# A nanobody against a loop-rich surface of a DUF397 domain-containing protein

The surface that this nanobody covered on its target, a DUF397 domain-containing protein, was mostly loops, with a short helical stretch and a few strand residues. It mixed hydrophobic side chains with charges of both signs. All structures and effects on binding described here were computed, not measured.

Target sequence: MTTIDGRVYNGMPASDLGEQGWESPWSGPNGGQCVQTKQLSDGRVALRQSTDPAGPALIYTPEAIAAFVAGVKRGLADHLAAG

Starting nanobody: ELQLVESGGGLVQAGGSLTVSCAASGSTISSYWMGWSRQAPGKERELVAEIFKSGKTLYADTVKGRFTISRDNAKNTLYLQMNSLKPEDTAMYYCAASRDVDVDDDDFDYWGQGTQVTVSG

In silico complex, binder last:
């Protein structure tokens, strides 16, 4: 069975990726504007804001996500959480 | 549960036009990623057009510029307008739908029984 190229692109409406598979385990019990992630079948990762599920999704390569996660584990993003 | 019934197939002369329809029942089609697939005897099934929940459309290179997918939410009906038809377009045309898109998977959850399009000449 053949598929059509161009289904998944950076900035696409996140609702077009469907409603299943979006995760935000870091959100609190009253979760507001959470970062949500979805693993795609080709290894890419989509990010959306939980209050805007019809808004844009950001699509990242597995390498880019791995670098981001490693940096966060090293504390390189701690200033983003500075209160 | 969503049910899909195609109609409008038939015999058409090469260079001609034809519209096939897919009447949906049991659920509203605006909630679905939908598409048209076709299969000629002895060939693999080919996804030729799809329409996303947002209304974005994509087309296979083999039909781009000649076919137009659209839907009418008020009539709960999906359409495929086929222009400049060629004998190679001869196939059984199937309406299909799913709730979720997948990068690698074009195996839709719901399928119609198909409508035959035959292009002569």
């Amino acid at each position: 069975m053949t598929t059509i190229d161009g289904r998944v692109y950076n900035g696409m409406p996140a609702s077009d990726l469907g409603e299943q598979g979006w995760e935000s385990p870091w959100s609190g019990p009253n979760g507001g504007q959470c970062v949500q992630t979805k693993q795609l079948s080709d290894g890419r990762v989509a990010l959306r804001q939980s209050t805007d599920p019809a808004g844009p999704a950001l699509i990242y390569t597995p390498e880019a996500i791995a670098a981001f996660v490693a940096g966060v584990k090293r504390g390189l993003a701690d200033h983003l959480a500075a209160g | 549960e969503l049910q899909l019934v195609e109609s409008g197939g038939g015999l058409v002369q090469a260079g001609g036009s034809l519209t096939v329809s897919c009447a949906a029942s049991g659920s509203t089609i605006s909630s679905y990623w939908m598409g048209w697939s076709r299969q000629a005897p002895g060939k693999e099934r080919e996804l030729v057009a799809e329409i996303f929940k947002s209304g974005k459309t994509l087309y296979a290179d083999t039909v781009k510029g000649r076919f137009t997918i659209s839907r009418d939410n008020a009539k709960n009906t999906l359409y495929l307008q086929m222009n400049s038809l060629k004998p190679e377009d001869t196939a059984m045309y199937y309406c299909a739908a799913s709730r979720d898109v997948d990068v690698d998977d074009d195996d839709f959850d719901y399928w119609g029984q198909g409508t035959q399009v035959t292009v002569s000449g």

Residues are numbered sequentially along each chain, not by an antibody scheme. In the starting model, the binder's Trp33, Phe52 and Leu58 lay against target Arg7, and its Glu50 formed a salt bridge with that arginine. Ser54, in the second complementarity-determining region (CDR2), hydrogen-bonded to target Asp16. CDR3 reached across the target from Leu17 through Gln20 to the stretch from Leu40 through Asp42.

Each variant carried one change in the binder and was compared with the parent, the best design up to that point.

## Arginine 99 to lysine

Changing arginine 99 to lysine in CDR3 left the ranking about the same, and the parent stayed. The arginine had only grazed target Gly18, and the lysine made no lasting contact, so exchanging one positive side chain for another probably had little to disturb.

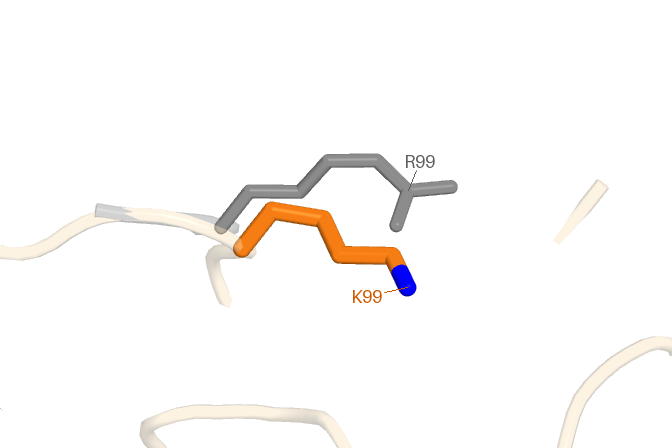
Arginine 99 to lysine, with the old side chain gray and the new one orange; target residues, blue in the close-ups, are too distant to appear here. Here and below, any dashes link polar atoms that lie close in one sampled model; the text counts only contacts that most of the models share.

## Phenylalanine 52 to tryptophan

The variant taking phenylalanine 52 to tryptophan ranked worse and was dropped. This CDR2 ring had rested against target Arg7 and Asp16. The variant could not be placed reliably on the target, so its contacts were unknown, but the larger double ring may have fitted poorly there.

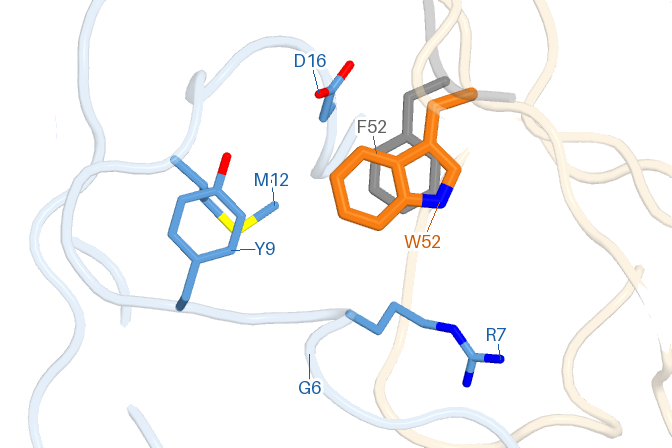
Phenylalanine 52 to tryptophan, with target Gly6, Arg7, Tyr9, Met12 and Asp16.

## Aspartate 107 to glutamate

Lengthening aspartate 107 to glutamate made no clear difference to the prediction and was not kept. The CDR3 aspartate had brushed target Met1 at the margin of the site, and glutamate found no steady partner despite its longer reach.

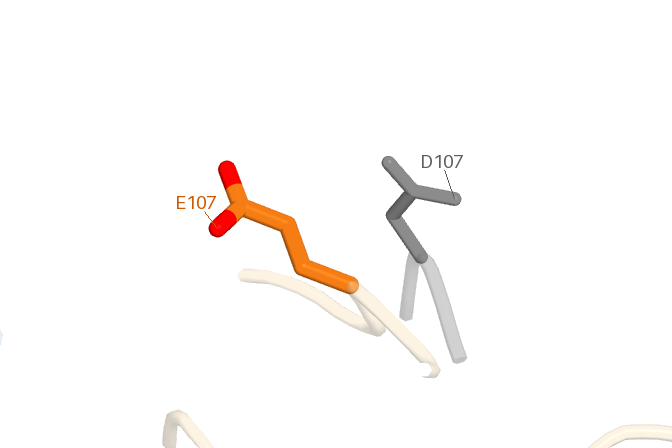
Aspartate 107 to glutamate, with no target residue near enough to draw.

## Aspartate 100 to serine

With aspartate 100 changed to serine, the design scored level with the parent, which was retained. The CDR3 aspartate had contacted target Gly18 and Gln20 and hydrogen-bonded to the Glu19 backbone, whereas serine only skimmed Asp16 through Gly18. Gains elsewhere may have compensated, including a backbone hydrogen bond between binder Arg45 and target Thr2.

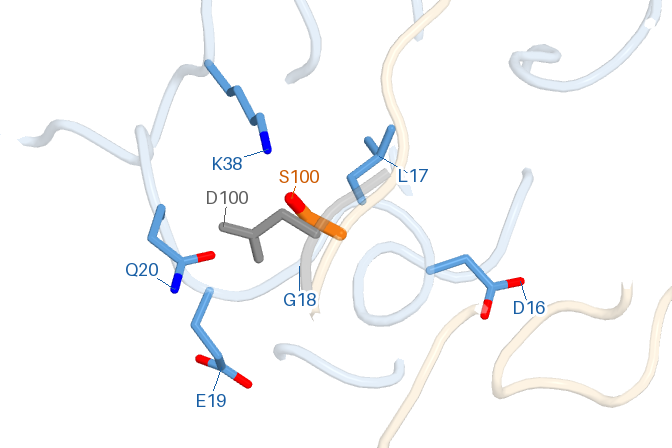
Aspartate 100 to serine, beside target Asp16 through Gln20 and Lys38.

## Phenylalanine 52 to tyrosine

Phenylalanine 52 to tyrosine ranked alongside the parent and was not carried forward. Tyrosine preserved the contacts with target Arg7 and Asp16, reached Met12 and hydrogen-bonded to the Arg7 backbone, while binder Val103 lost touch with target Leu40. A single aromatic ring seemed to suit the position, although the added contacts brought no net predicted benefit.

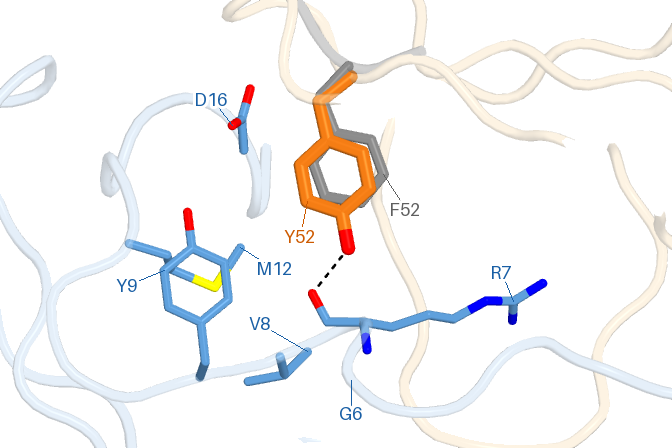
Phenylalanine 52 to tyrosine, with target Gly6 through Tyr9, Met12 and Asp16.

## Glutamate 50 to histidine

The modelled interface deteriorated on changing glutamate 50 to histidine, so glutamate remained. This CDR2 residue had touched target Ile4 and paired with the positive charge of Arg7. Histidine, usually neutral, could not supply that salt bridge, but no dependable model of the complex showed what it did instead.

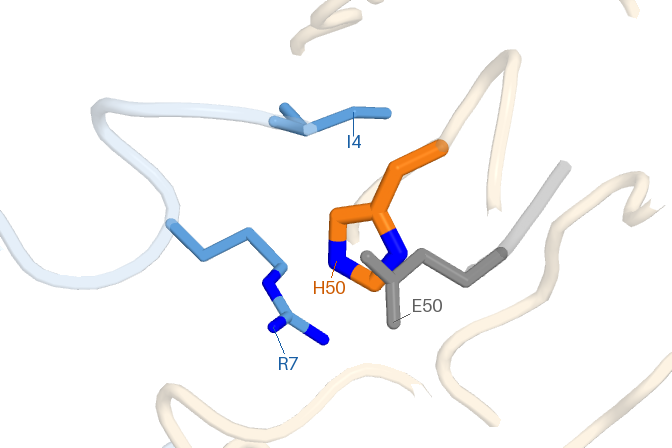
Glutamate 50 to histidine, with target Ile4 and Arg7.

## Glutamate 50 to lysine

Changing glutamate 50 to lysine also scored below the parent and was set aside. The binder's position on the target became uncertain. Repulsion was a plausible cause, since a positive side chain had replaced the negative partner of target Arg7.

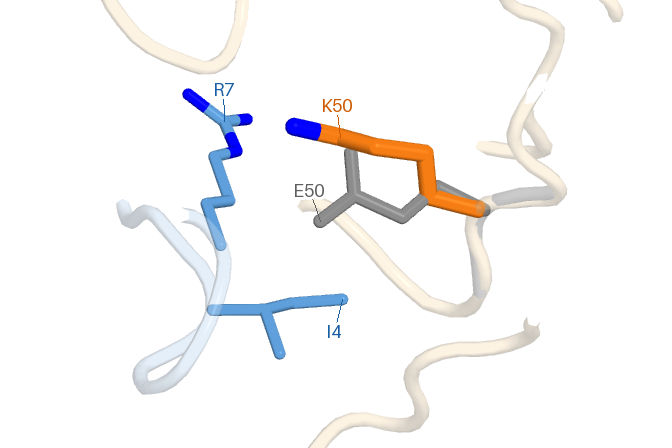
Glutamate 50 to lysine, laid onto the parent's pose beside target Ile4 and Arg7.

## Valine 103 to glycine

Valine 103 to glycine came out behind in the prediction and was discarded. In CDR3, the valine had nestled against target Val8, Leu40 and Asp42, while the variant yielded no trustworthy arrangement. Glycine removes the side chain and loosens the backbone, and either effect could have contributed.

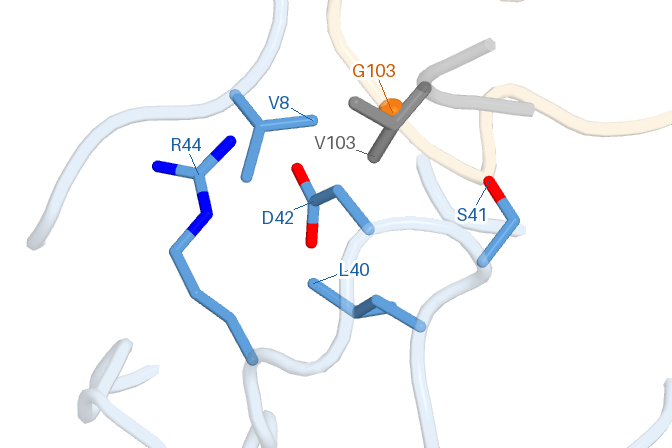
Valine 103 to glycine, with target Val8, Leu40, Ser41, Asp42 and Arg44.

## Lysine 56 to phenylalanine

The ranking held steady when lysine 56 was changed to phenylalanine, and the parent stood. Both side chains leaned on target Tyr9 from CDR2. That contact apparently accepted either lysine's hydrocarbon stem or an aromatic ring, with no need for a charge.

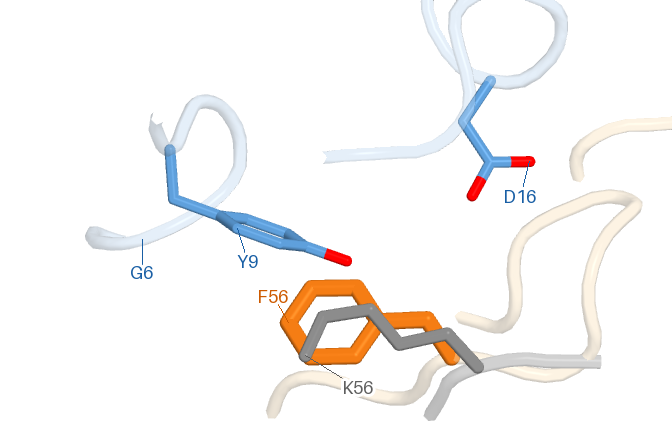
Lysine 56 to phenylalanine, with target Gly6, Tyr9 and Asp16.

## Valine 103 to alanine

Trimming valine 103 to alanine ranked worse, and valine was kept. The model was too uncertain to show what remained of the contacts with target Val8, Leu40 and Asp42. Because alanine lacks glycine's unusual flexibility, lost hydrophobic bulk was the simplest explanation for both results.

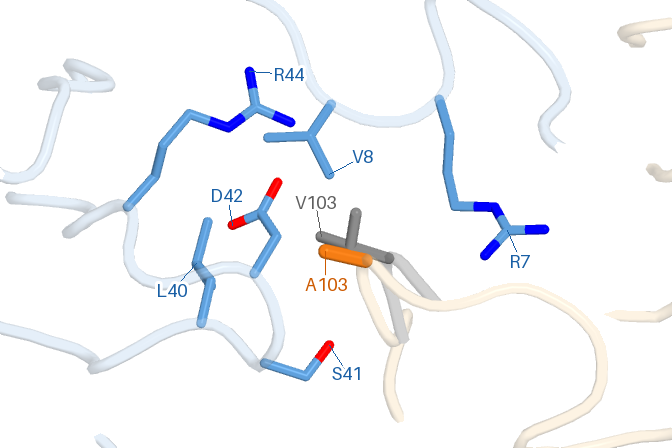
Valine 103 to alanine, among target residues including Val8, Leu40 and Asp42.

## Tyrosine 59 to phenylalanine

Tyrosine 59 to phenylalanine roughly tied with the parent and was not adopted. Either ring made only glancing contact with target Ile4, suggesting that this CDR2 hydroxyl mattered little. Binder Asp102 gained a hydrogen bond to the backbone of target Ser41, without evident effect.

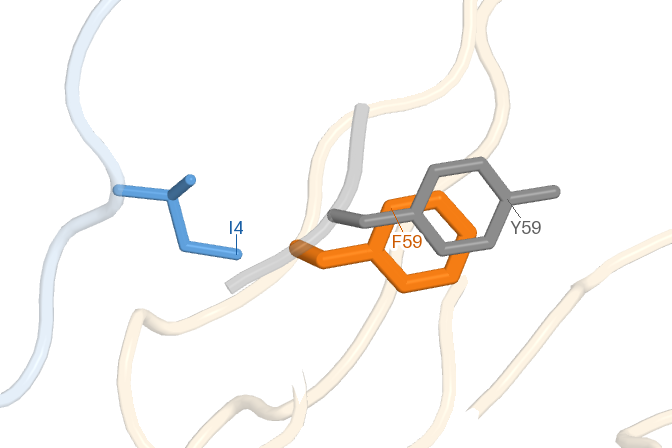
Tyrosine 59 to phenylalanine, next to target Ile4.

## Tryptophan 33 to methionine

Changing tryptophan 33 to methionine improved the modelled interface, and this variant became the parent. The CDR1 tryptophan had pressed against target Arg7, which methionine scarcely reached.

The new contacts appeared in CDR3. Binder Asp100 formed a salt bridge with target Lys38, the backbone of binder Val101 hydrogen-bonded to that lysine, and binder Asp102 met target Leu40. Hydrogen bonds from Asp100 to target Glu19 and from the Asp104 backbone to target Ser41 disappeared. The slimmer, more flexible methionine may have let CDR3 settle more favorably.

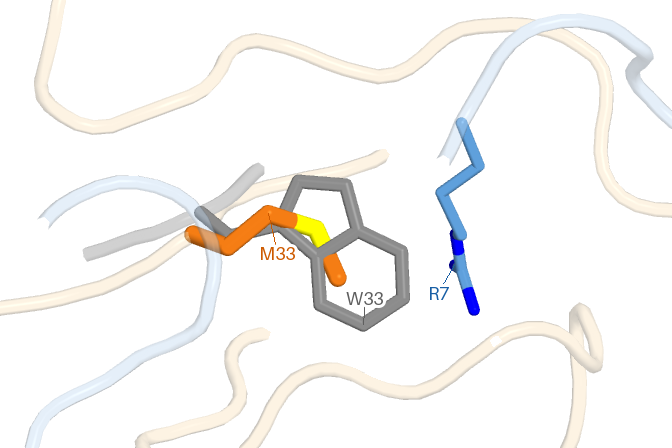
Tryptophan 33 to methionine, next to target Arg7.

## Glutamate 50 to phenylalanine

In the Met33 parent, glutamate 50 to phenylalanine scored about the same and was not kept. The salt bridge to target Arg7 and the contact with Ile4 gave way to a ring lying against the arginine, possibly a cation–π interaction. Binder Leu47 gained contacts with target Thr3 and Arg7, while target Asp16 gained binder Met33 but lost some CDR2 contacts. In this background, the salt bridge appeared replaceable.

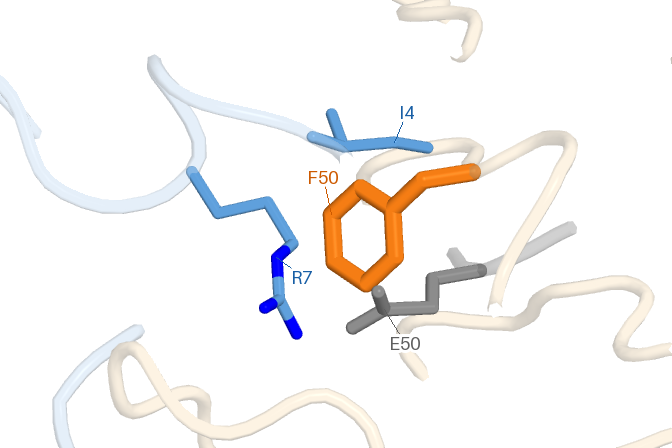
Glutamate 50 to phenylalanine, with target Ile4 and Arg7.

## Aspartate 105 to asparagine

Aspartate 105 to asparagine came out ahead in the prediction and joined Met33 in the new parent. The aspartate had rested on target Thr3, whereas asparagine only grazed Arg7, so the contacts did not explain the gain. Removing a charge from the aspartate-rich CDR3 might have eased repulsion within the loop.

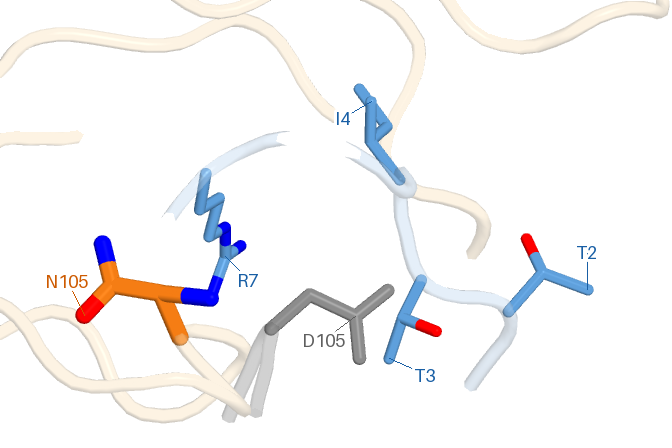
Aspartate 105 to asparagine, with target Thr2, Thr3, Ile4 and Arg7.

## Glutamate 50 to histidine, with Met33 and Asn105

Repeated in this parent, glutamate 50 to histidine again ranked worse and was dropped. This time histidine could be seen touching and hydrogen-bonding to target Arg7, in place of glutamate's salt bridge and Ile4 contact. Binder Met33, Leu47 and Phe52 gained contacts, but Leu58 parted from target Gly6, and Val101 from target Asp16 and Leu17. Histidine perhaps offered the arginine less than either a negative charge or phenylalanine's larger ring.

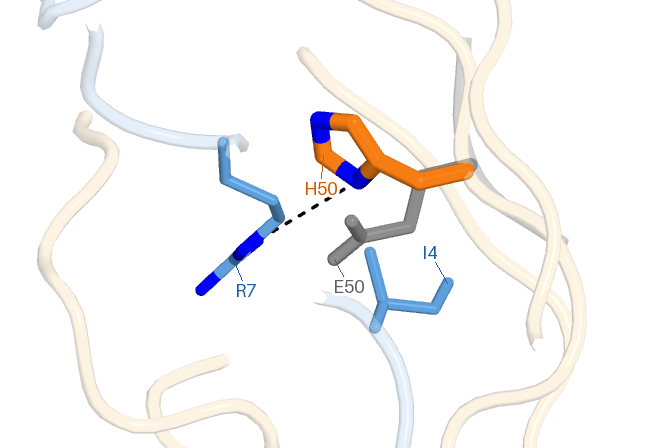
Glutamate 50 to histidine, beside target Ile4 and Arg7.

## Arginine 99 to threonine

Changing arginine 99 to threonine brought no appreciable shift in rank, and arginine stayed. Faint contacts with target Gly18 through Gln20 were replaced by a hydrogen bond to Gln20. Binder Glu44 and Asp104 also gained contacts with target Met1 and Ser41, respectively. As with lysine, the result suggested that position 99 contributed little.

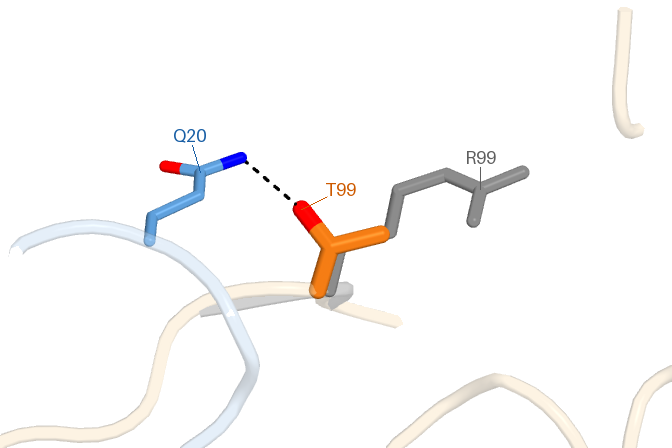
Arginine 99 to threonine, next to target Gln20.

## Serine 54 to tyrosine

Serine 54 to tyrosine scored far below the parent and was rejected. The serine had sat against target Pro13 and hydrogen-bonded to Asp16 through both its backbone and its side chain. No reliable pose emerged for the variant. Most likely the bulky ring crowded this site and could not put its hydroxyl where serine's had been.

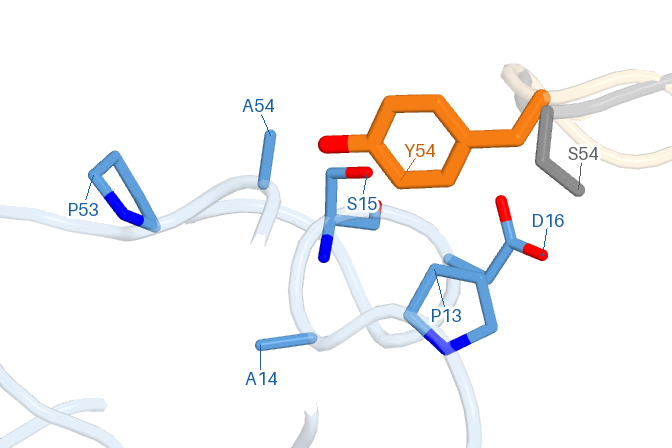
Serine 54 to tyrosine, laid onto the parent's pose near target Pro13 through Asp16, Pro53 and Ala54.

## Aspartate 102 to leucine

The variant taking aspartate 102 to leucine ranked better and became the parent. The CDR3 aspartate had contacted target Leu40 and hydrogen-bonded to Ser41, whereas leucine engaged target Arg7 through a backbone hydrogen bond.

Binder Asp106 gained a salt bridge to Arg7, Val101 paired its backbone with that of target Leu17, and Met33 reached target Asp16. Some packing against target Ile4, Asp16 and Gln20 was lost. Since the leucine side chain had no clear partner, the benefit probably came from a rearranged, less acidic loop.

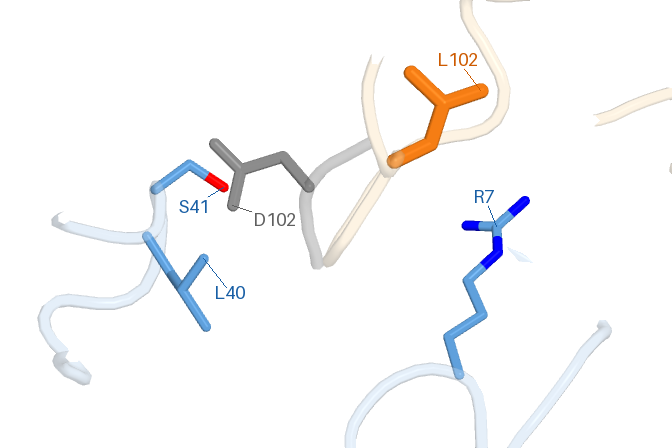
Aspartate 102 to leucine, with target Arg7, Leu40 and Ser41.

## The resulting design

The best design combined tryptophan 33 to methionine, aspartate 105 to asparagine and aspartate 102 to leucine. It ranked far better than the starting nanobody, and its interface was predicted with moderate confidence.

Final nanobody: ELQLVESGGGLVQAGGSLTVSCAASGSTISSYMMGWSRQAPGKERELVAEIFKSGKTLYADTVKGRFTISRDNAKNTLYLQMNSLKPEDTAMYYCAASRDVLVDNDDFDYWGQGTQVTVSG

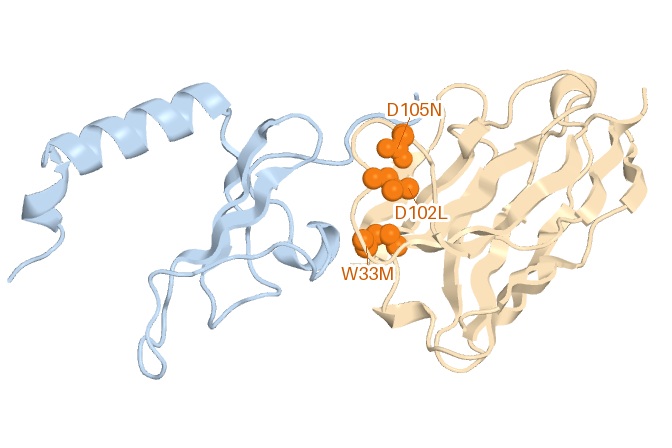
The whole final complex, with the target pale blue, the binder pale orange and the side chains that differ from the start as orange spheres.

## What the predictions favored

The modelled interface centered on target Arg7 and Asp16. The arginine received salt bridges from binder Glu50 and Asp106, packing from Phe52 and Leu58, and backbone hydrogen bonds from Leu102 and Asn105. The aspartate met binder Met33, Phe52, Ser54 and the Lys53 backbone. CDR3 extended the site, with Asp100 at target Lys38, Val101 at target Leu17 and Val103 at target Asp42.

In the binder, the predictions favored a small hydrogen-bonding residue at position 54, a single aromatic ring at 52 and valine's hydrophobic bulk at 103. Glutamate suited position 50, although phenylalanine matched it in the one background tested. Methionine was preferred to tryptophan at 33, and uncharged leucine and asparagine to the aspartates at 102 and 105. Positions 56, 59, 99, 100 and 107 tolerated the changes tried, without gain. The choices to avoid were histidine or lysine at 50, tryptophan at 52, glycine or alanine at 103 and, above all, tyrosine at 54.